# Shaping a minibinder for a plasmid activator protein

How does a small protein grip a surface where oily side chains lie among charges and backbone polar groups? It must cover the oily parts while compensating any polar group it strips of water. Our target, the plasmid replication, integration and excision activator from Actinomycetes, poses this problem to a 70-residue helical minibinder.

Target: MAISKGHRFPIDFDEAFPQGLVMVGEVSPDNEYQSREDRSVGRPARQRVDELTGKRQWKVAVTDPSEPNAKRASFEITFLADVQPVPTTTEVLPGMRPIELEGLTAEPRVAGNGEFKYQSYVFRATGFKTAGGGRSAKPSGEQSAKAA

Starting binder: SKKMTFLEFLKKYNLGALHDKELIKFLKKHGIDLKAITTEEMIQLLKEKATTSRERIFYMVAKFFYEESQ

Predicted complex (target, then binder):
Amino acid sequence: MAISKGHRFPIDFDEAFPQGLVMVGEVSPDNEYQSREDRSVGRPARQRVDELTGKRQWKVAVTDPSEPNAKRASFEITFLADVQPVPTTTEVLPGMRPIELEGLTAEPRVAGNGEFKYQSYVFRATGFKTAGGGRSAKPSGEQSAKAA
Amino acid sequence: SKKMTFLEFLKKYNLGALHDKELIKFLKKHGIDLKAITTEEMIQLLKEKATTSRERIFYMVAKFFYEESQ
């Protein structure tokens, strides 16, 4: 089996991210690239649809407060949902809120080329966990003060 | 008695641990000989010693394939 494509490993959010994640900014549609020509004639952007599930794709930036390497602490979540997911938590700083994810999967990928290959993951989720339905990300004094 | 080594496991399932500098650092930190450690031993070590999300996620992926192979 070609593990780096198509296979999406269900992962337990609390086990993968024991300090939760911090959402930065807003969830937005994950749109297909538009050429400059397409934009100039006013063609509407087309939201990507996940071929495996048929769901629309959305995206959001997140930060893992438990990650000691700052260059790896921030990444993107792809949501698979017909309706734009709405976070269930309140902001703790302007534009930042703790979140937990439902239906989290990781798709391993070997990225790069030639001798500079590296392991990456595509993270997908079906939405945010509801309040009271799971553990919310909470800052701890030592870990929430460090983005690395 | 003839248990699959972790290196054989990585090759069999095309897992990219050898392309991940943080996971390579984990292997070196714990003195892992990929040609000697069994897959079961490595999964147990990851369970006990993983401290970063990348290590925990790799543990979950490797565990999935190991259990499917049993």

All structures and outcomes here come from computation, not experiment. Each mutant is made from the running best and compared with it, and its replacements carry forward only if it takes that place.

## The scaffold and helix 4

Problem: We change I to L at position 43, in helix 3, which has no lasting target contact. Would you keep this mutant or drop it?

Solution: Either way; predicted binding hardly shifts. The similarly oily leucine also stays off the target. The start remains the running best.

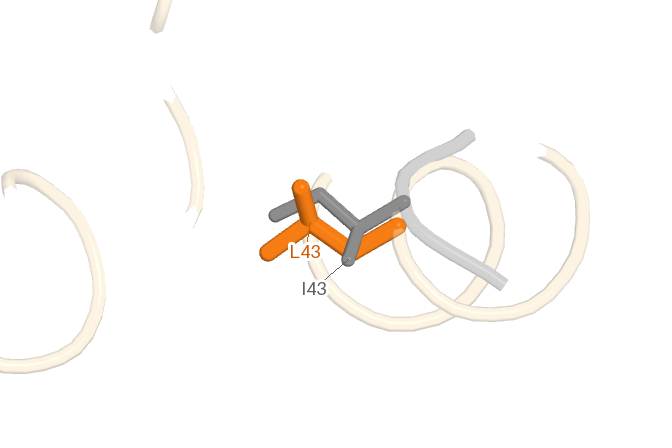
I to L at position 43, old side chain gray and new orange, with no target residue (blue elsewhere) near enough to draw. These views use one predicted model apiece and draw its polar contacts as dashes; the text follows the consensus of the predictions, so the two can differ.

Problem: We change N to D at position 14, T to E at 52 and F to Q at 65. In the binder's loops, N14 has no regular partner and T52 touches target P68; its helix 4 residue F65 covers target I3 and F9. Does this cost predicted binding?

Solution: Yes, the predicted loss is large, and no reliable bound arrangement emerges. Losing aromatic cover may contribute, but the replacements cannot be separated.

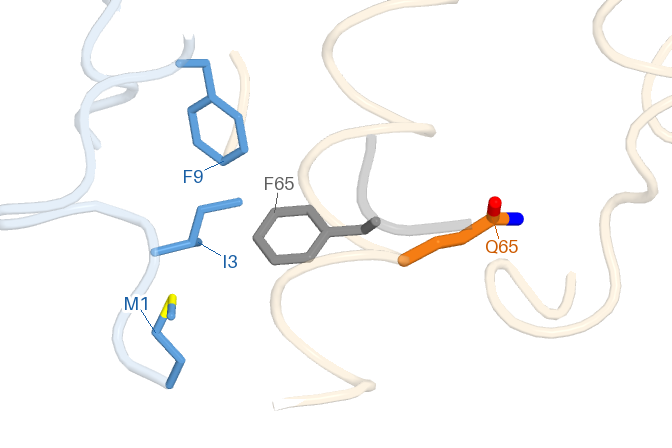
F to Q at position 65, overlaid on the earlier pose, with target M1, I3 and F9.

Problem: Take F to L at position 9, in helix 1, off the interface. Is predicted binding tighter, looser or the same?

Solution: About the same. Leucine stays off the target too. Binder I57 gains contact with target F17 while binder E22 loses its salt bridge to target R72, perhaps an even trade.

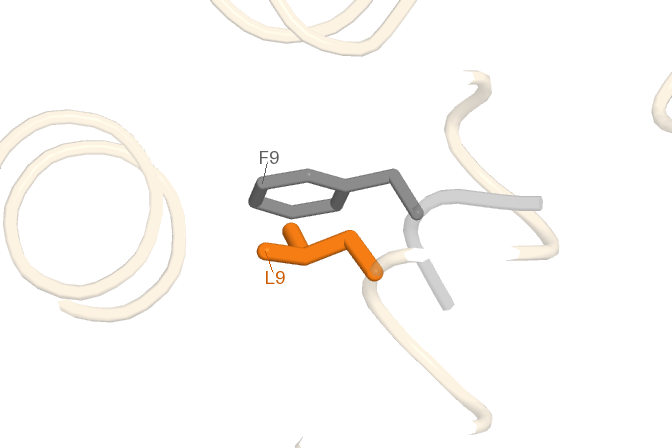
F to L at binder position 9, with no target residue near enough to draw.

Problem: In helix 4, we change S to I at position 53 and Y to F at 59. The serine touches target F17 and hydrogen-bonds to target D64 and the A16 backbone; the tyrosine grazes target E15. Keep or drop?

Solution: Drop it; predicted binding suffers, and the binder's placement becomes uncertain. Isoleucine lacks serine's hydrogen-bonding hydroxyl, a plausible cause, though position 59 may contribute.

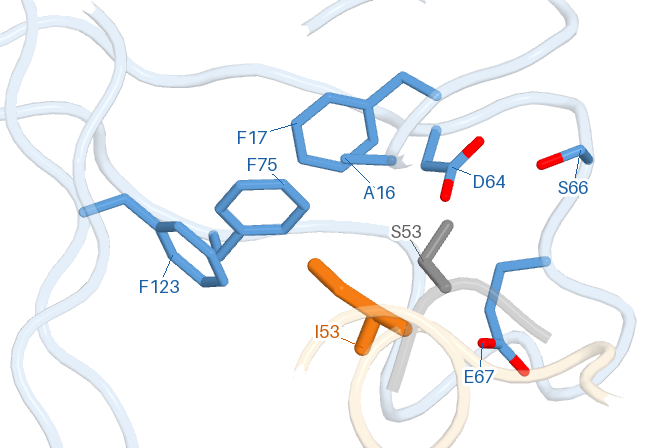
S to I at position 53, among target residues including A16, F17 and D64.

Problem: We change L to E at position 7, off the interface in helix 1, and F to Y at 64, where helix 4 meets target F9. Does this cost any modelled binding?

Solution: No, modelled binding gains greatly, and this becomes the running best. The tyrosine still meets target F9, and the glutamate finds no partner. Binder A17 and D20 gain hydrogen bonds to target Q119. The loop may sit better, but neither replacement can claim sole credit.

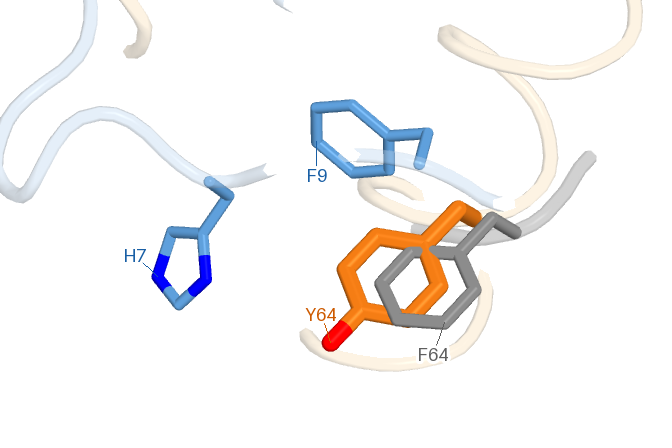
F to Y at position 64, with target H7 and F9.

Problem: Now take S to E at position 53 alone, replacing the partner of target A16, F17 and D64. What is your verdict on predicted binding?

Solution: Far looser, with no dependable placement. As with isoleucine, a larger side chain probably disrupts serine's hydrogen bonds, and this one also brings negative charge toward target D64.

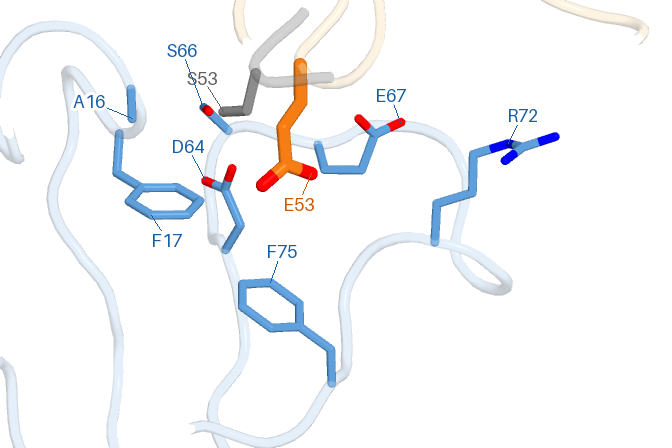
S to E at position 53, among target residues including A16, D64 and E67.

## The loop after helix 1

Problem: We change H to Y at position 19, a loop residue resting against target K117. Would you keep it?

Solution: Drop it; predicted binding suffers badly. Tyrosine finds no lasting contact, binder G16 loses its hydrogen bond to target Q119, and binder D20 its salt bridge to target R72. The larger ring may unsettle the loop, outweighing new contacts elsewhere.

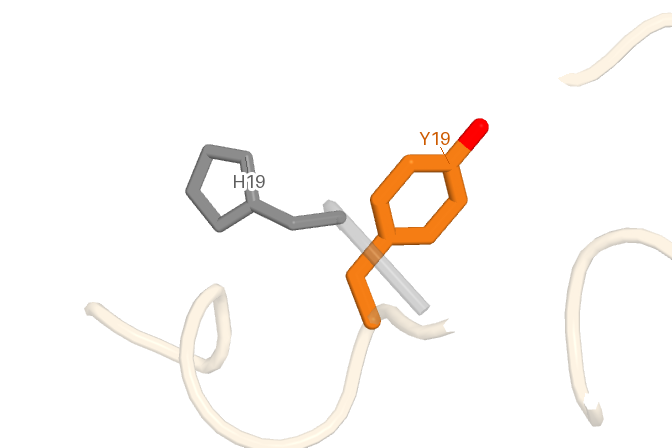
H to Y at position 19, the old binder overlaid on the new pose, with no target residue near enough to draw.

Problem: We change D to S at position 20 and F to N at 58. The loop aspartate pairs with target R72, touches target Y118 and hydrogen-bonds to target Q119's backbone; the helix 4 phenylalanine skims target Q119 and Y121. Is there a cost?

Solution: Yes, some binding is predicted to be lost. The asparagine hydrogen-bonds to target Y121, but the serine holds nothing. That new bond probably cannot repay the aspartate's lost interactions.

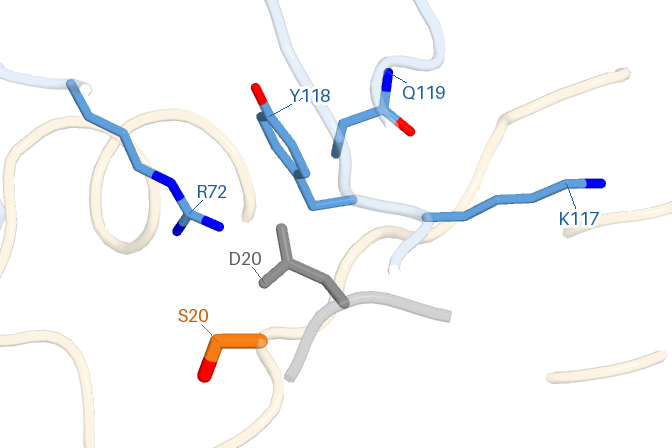
D to S at position 20, with target R72, K117, Y118 and Q119.

Problem: Take Y to W at position 13, unengaged in helix 1, and L to I at 15, in the loop grazing target Q119. Tighter, looser or the same in the model?

Solution: Looser, as modelled. Tryptophan reaches target M1 and A2, and isoleucine brushes target P108 and Q119, but binder G16 loses its hydrogen bond to the latter. A possibly mobile chain end may be poor compensation.

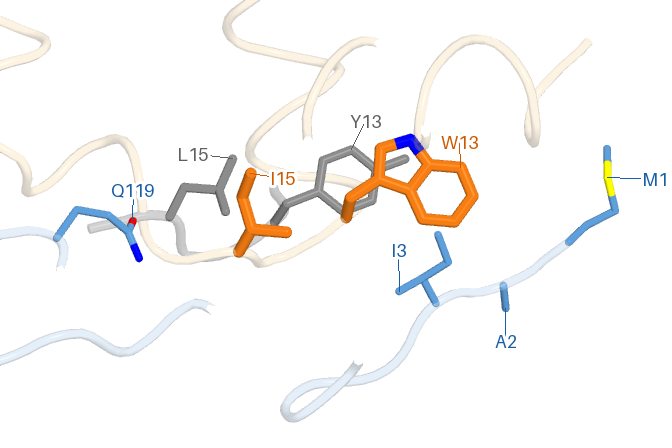
Y to W at position 13 and L to I at 15, with target M1, A2, I3 and Q119.

## The face of helix 4

Problem: We change R to E at position 54, where the arginine lies against target R72, positive beside positive. Keep or drop?

Solution: Drop it; predicted binding falls sharply, even though glutamate forms a salt bridge with target R72. Binder E22 and T52 lose hold of target N69 and P68, respectively. Arginine's long chain may supply packing that matters more than charge pairing.

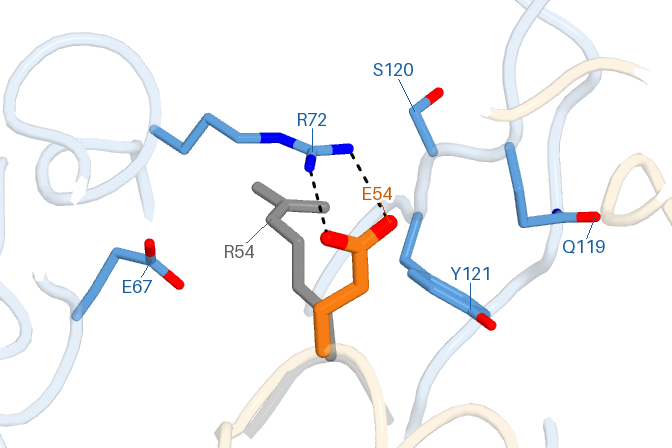
R to E at position 54, among target residues including E67, R72 and Q119.

Problem: We change V to G at position 61, removing a side chain that leans on target F9. Does that cost predicted binding?

Solution: No, predicted binding improves, giving a new running best. Glycine scarcely reaches target F9, but the binder shifts: its N14 backbone hydrogen-bonds to target Q119, and its E22 takes over from its D20 in pairing with target R72. Less bulk may let the surfaces settle together.

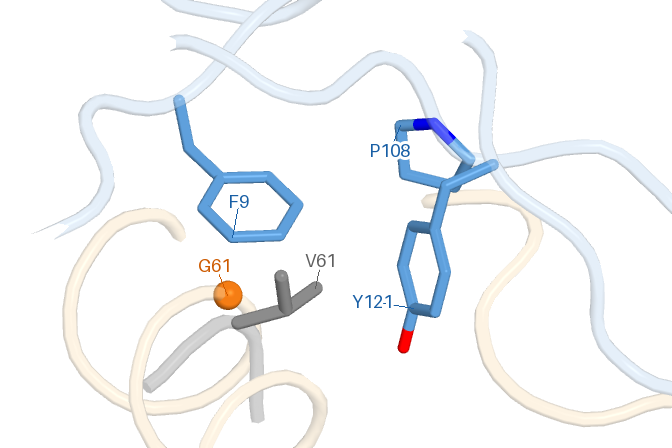
V to G at position 61, with target F9, P108 and Y121.

## The loop and helix 4 together

Problem: Take D to V at position 20, which touches target Y118 and hydrogen-bonds to target Q119, and E to K at 68, unengaged in helix 4. Your verdict?

Solution: Far looser binding is predicted. Valine keeps only packing against target Q119, and lysine finds no partner. As with serine here, losing aspartate's hydrogen bond is a likely cause, though neither mutant isolates it.

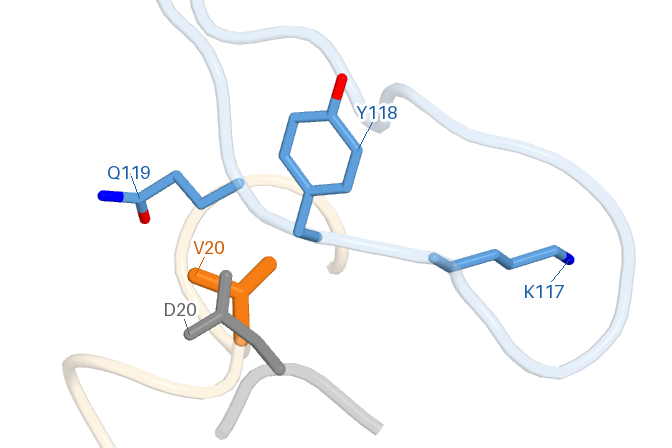
D to V at position 20, with target K117, Y118 and Q119.

Problem: We change H to Y at position 19, S to T at 53 and Y to W at 64. The histidine grazes target K117, the serine bonds to target A16 and D64, and the old tyrosine covers target F9 and P10. Is this worth keeping?

Solution: No; computed binding suffers greatly. Both new rings touch the target, but threonine lacks the bond to target D64, and binder N14 and D20 lose theirs to target Q119. Extra packing apparently cannot replace these hydrogen bonds.

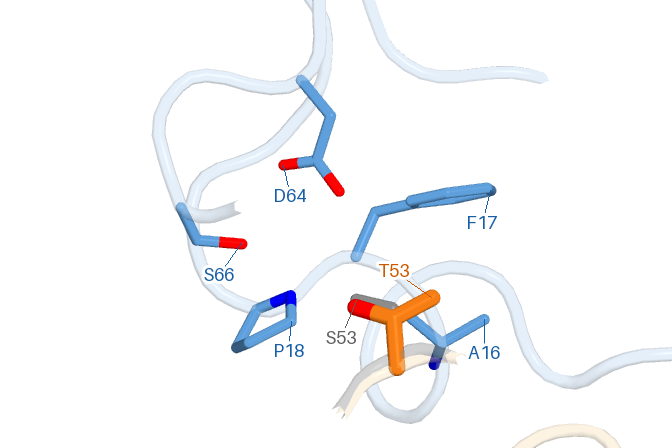
S to T at position 53, with target A16, F17, P18, D64 and S66.

Problem: We change A to M at position 17, touching target V110, and F to Y at 58, skimming target Q119 and Y121. Does this cost anything?

Solution: Yes, predicted binding weakens. Tyrosine settles against target Y121, but methionine makes only glancing contact, and binder N14 and G16 lose their backbone bonds to target Q119. The added bulk may displace the loop.

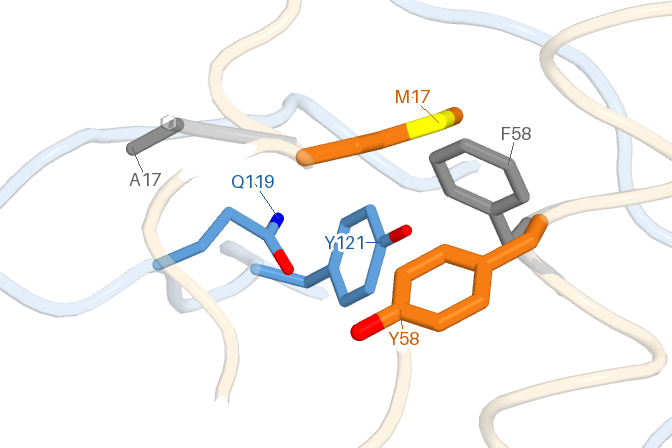
A to M at position 17 and F to Y at 58, the old binder overlaid on the new pose, with target Q119 and Y121.

Problem: Take S to H at position 1, F to L at 9 and A to V at 62, in the binder's tip, helix 1 and helix 4. None engages the target. Tighter, looser or the same, by prediction?

Solution: Tighter in the prediction, so this becomes the running best. The new residues stay off the target, while binder Y13 gains contact with target H7. The contacts offer no clear explanation.

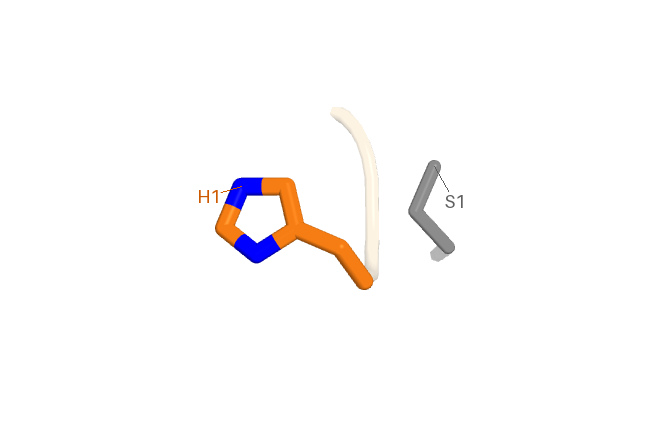
S to H at position 1, with no target residue near enough to draw.

Problem: We change G to R at position 61, which scarcely reaches target F9. Keep or drop?

Solution: Drop it; predicted binding is far weaker. Arginine touches target F9 and P108 and hydrogen-bonds to target Q119, but binder N14 loses those last two partners. As the valine comparison suggests, bulk here probably competes with the loop.

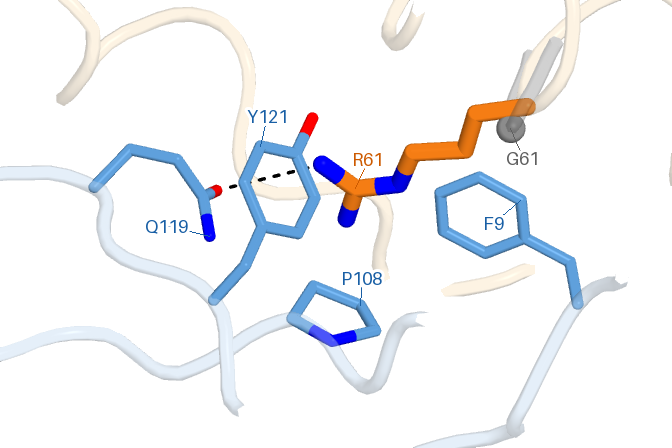
G to R at position 61, with target F9, P108, Q119 and Y121.

Problem: We change N to G at position 14, A to P at 17 and M to L at 60. The asparagine holds target P108 and Q119, the alanine grazes target Q119, and the helix 4 methionine spans target F9, I11, E15 and A16. Any cost?

Solution: Yes, modelled binding declines. Glycine keeps the backbone bond to target Q119 but loses target P108, proline holds nothing, and leucine misses target A16. Thinner packing may be responsible.

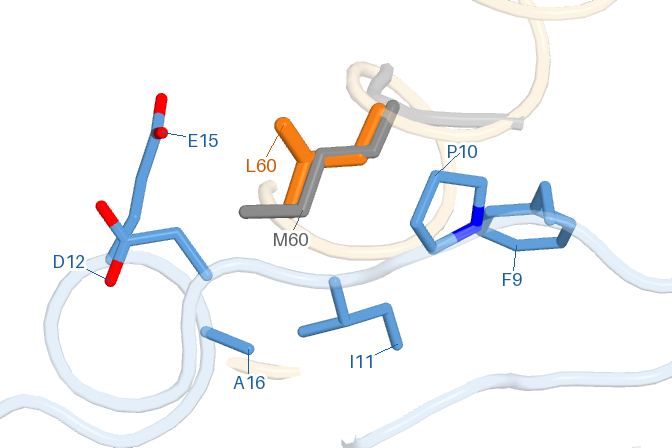
M to L at position 60, among target residues including F9, I11, E15 and A16.

## The whole interface

The overall best design is predicted to bind far better than the start. It carries S to H at position 1, L to E at 7, F to L at 9, V to G at 61, A to V at 62 and F to Y at 64.

Final binder: HKKMTFEELLKKYNLGALHDKELIKFLKKHGIDLKAITTEEMIQLLKEKATTSRERIFYMGVKYFYEESQ

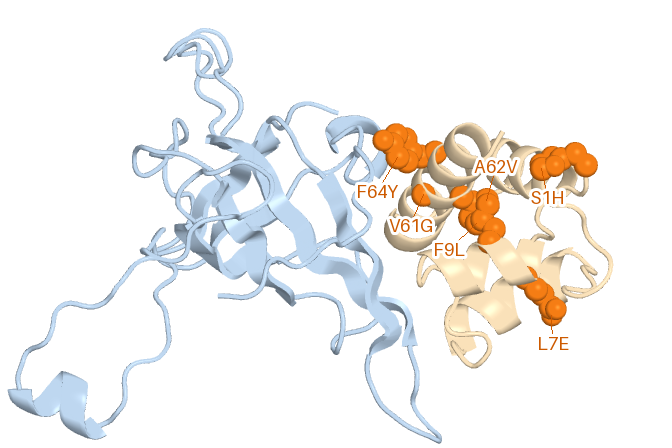
The final complex, target pale blue and binder pale orange, with side chains that differ from the start as orange spheres.

What does this target want? The predictions favor an oily face on helix 4, with aliphatic binder I57 and M60 over target F9, I11 and A16, and aromatic binder Y64 and F65 around target F9. They favor precise polar contacts beside it: a small serine at binder position 53 for target A16 and D64, a long arginine at 54 against target R72, and an aspartate at 20 that joins the backbones of binder N14 and G16 in holding target Q119. Glycine at 61 appears to leave that loop room.

The predictions disfavor larger side chains at binder positions 53 and 61, tyrosine at 19 and charge reversal at 54. Less certainly, they also disfavor removing the acid at 20 or enlarging position 17. Judge any new contact by the packing and hydrogen bonds it displaces.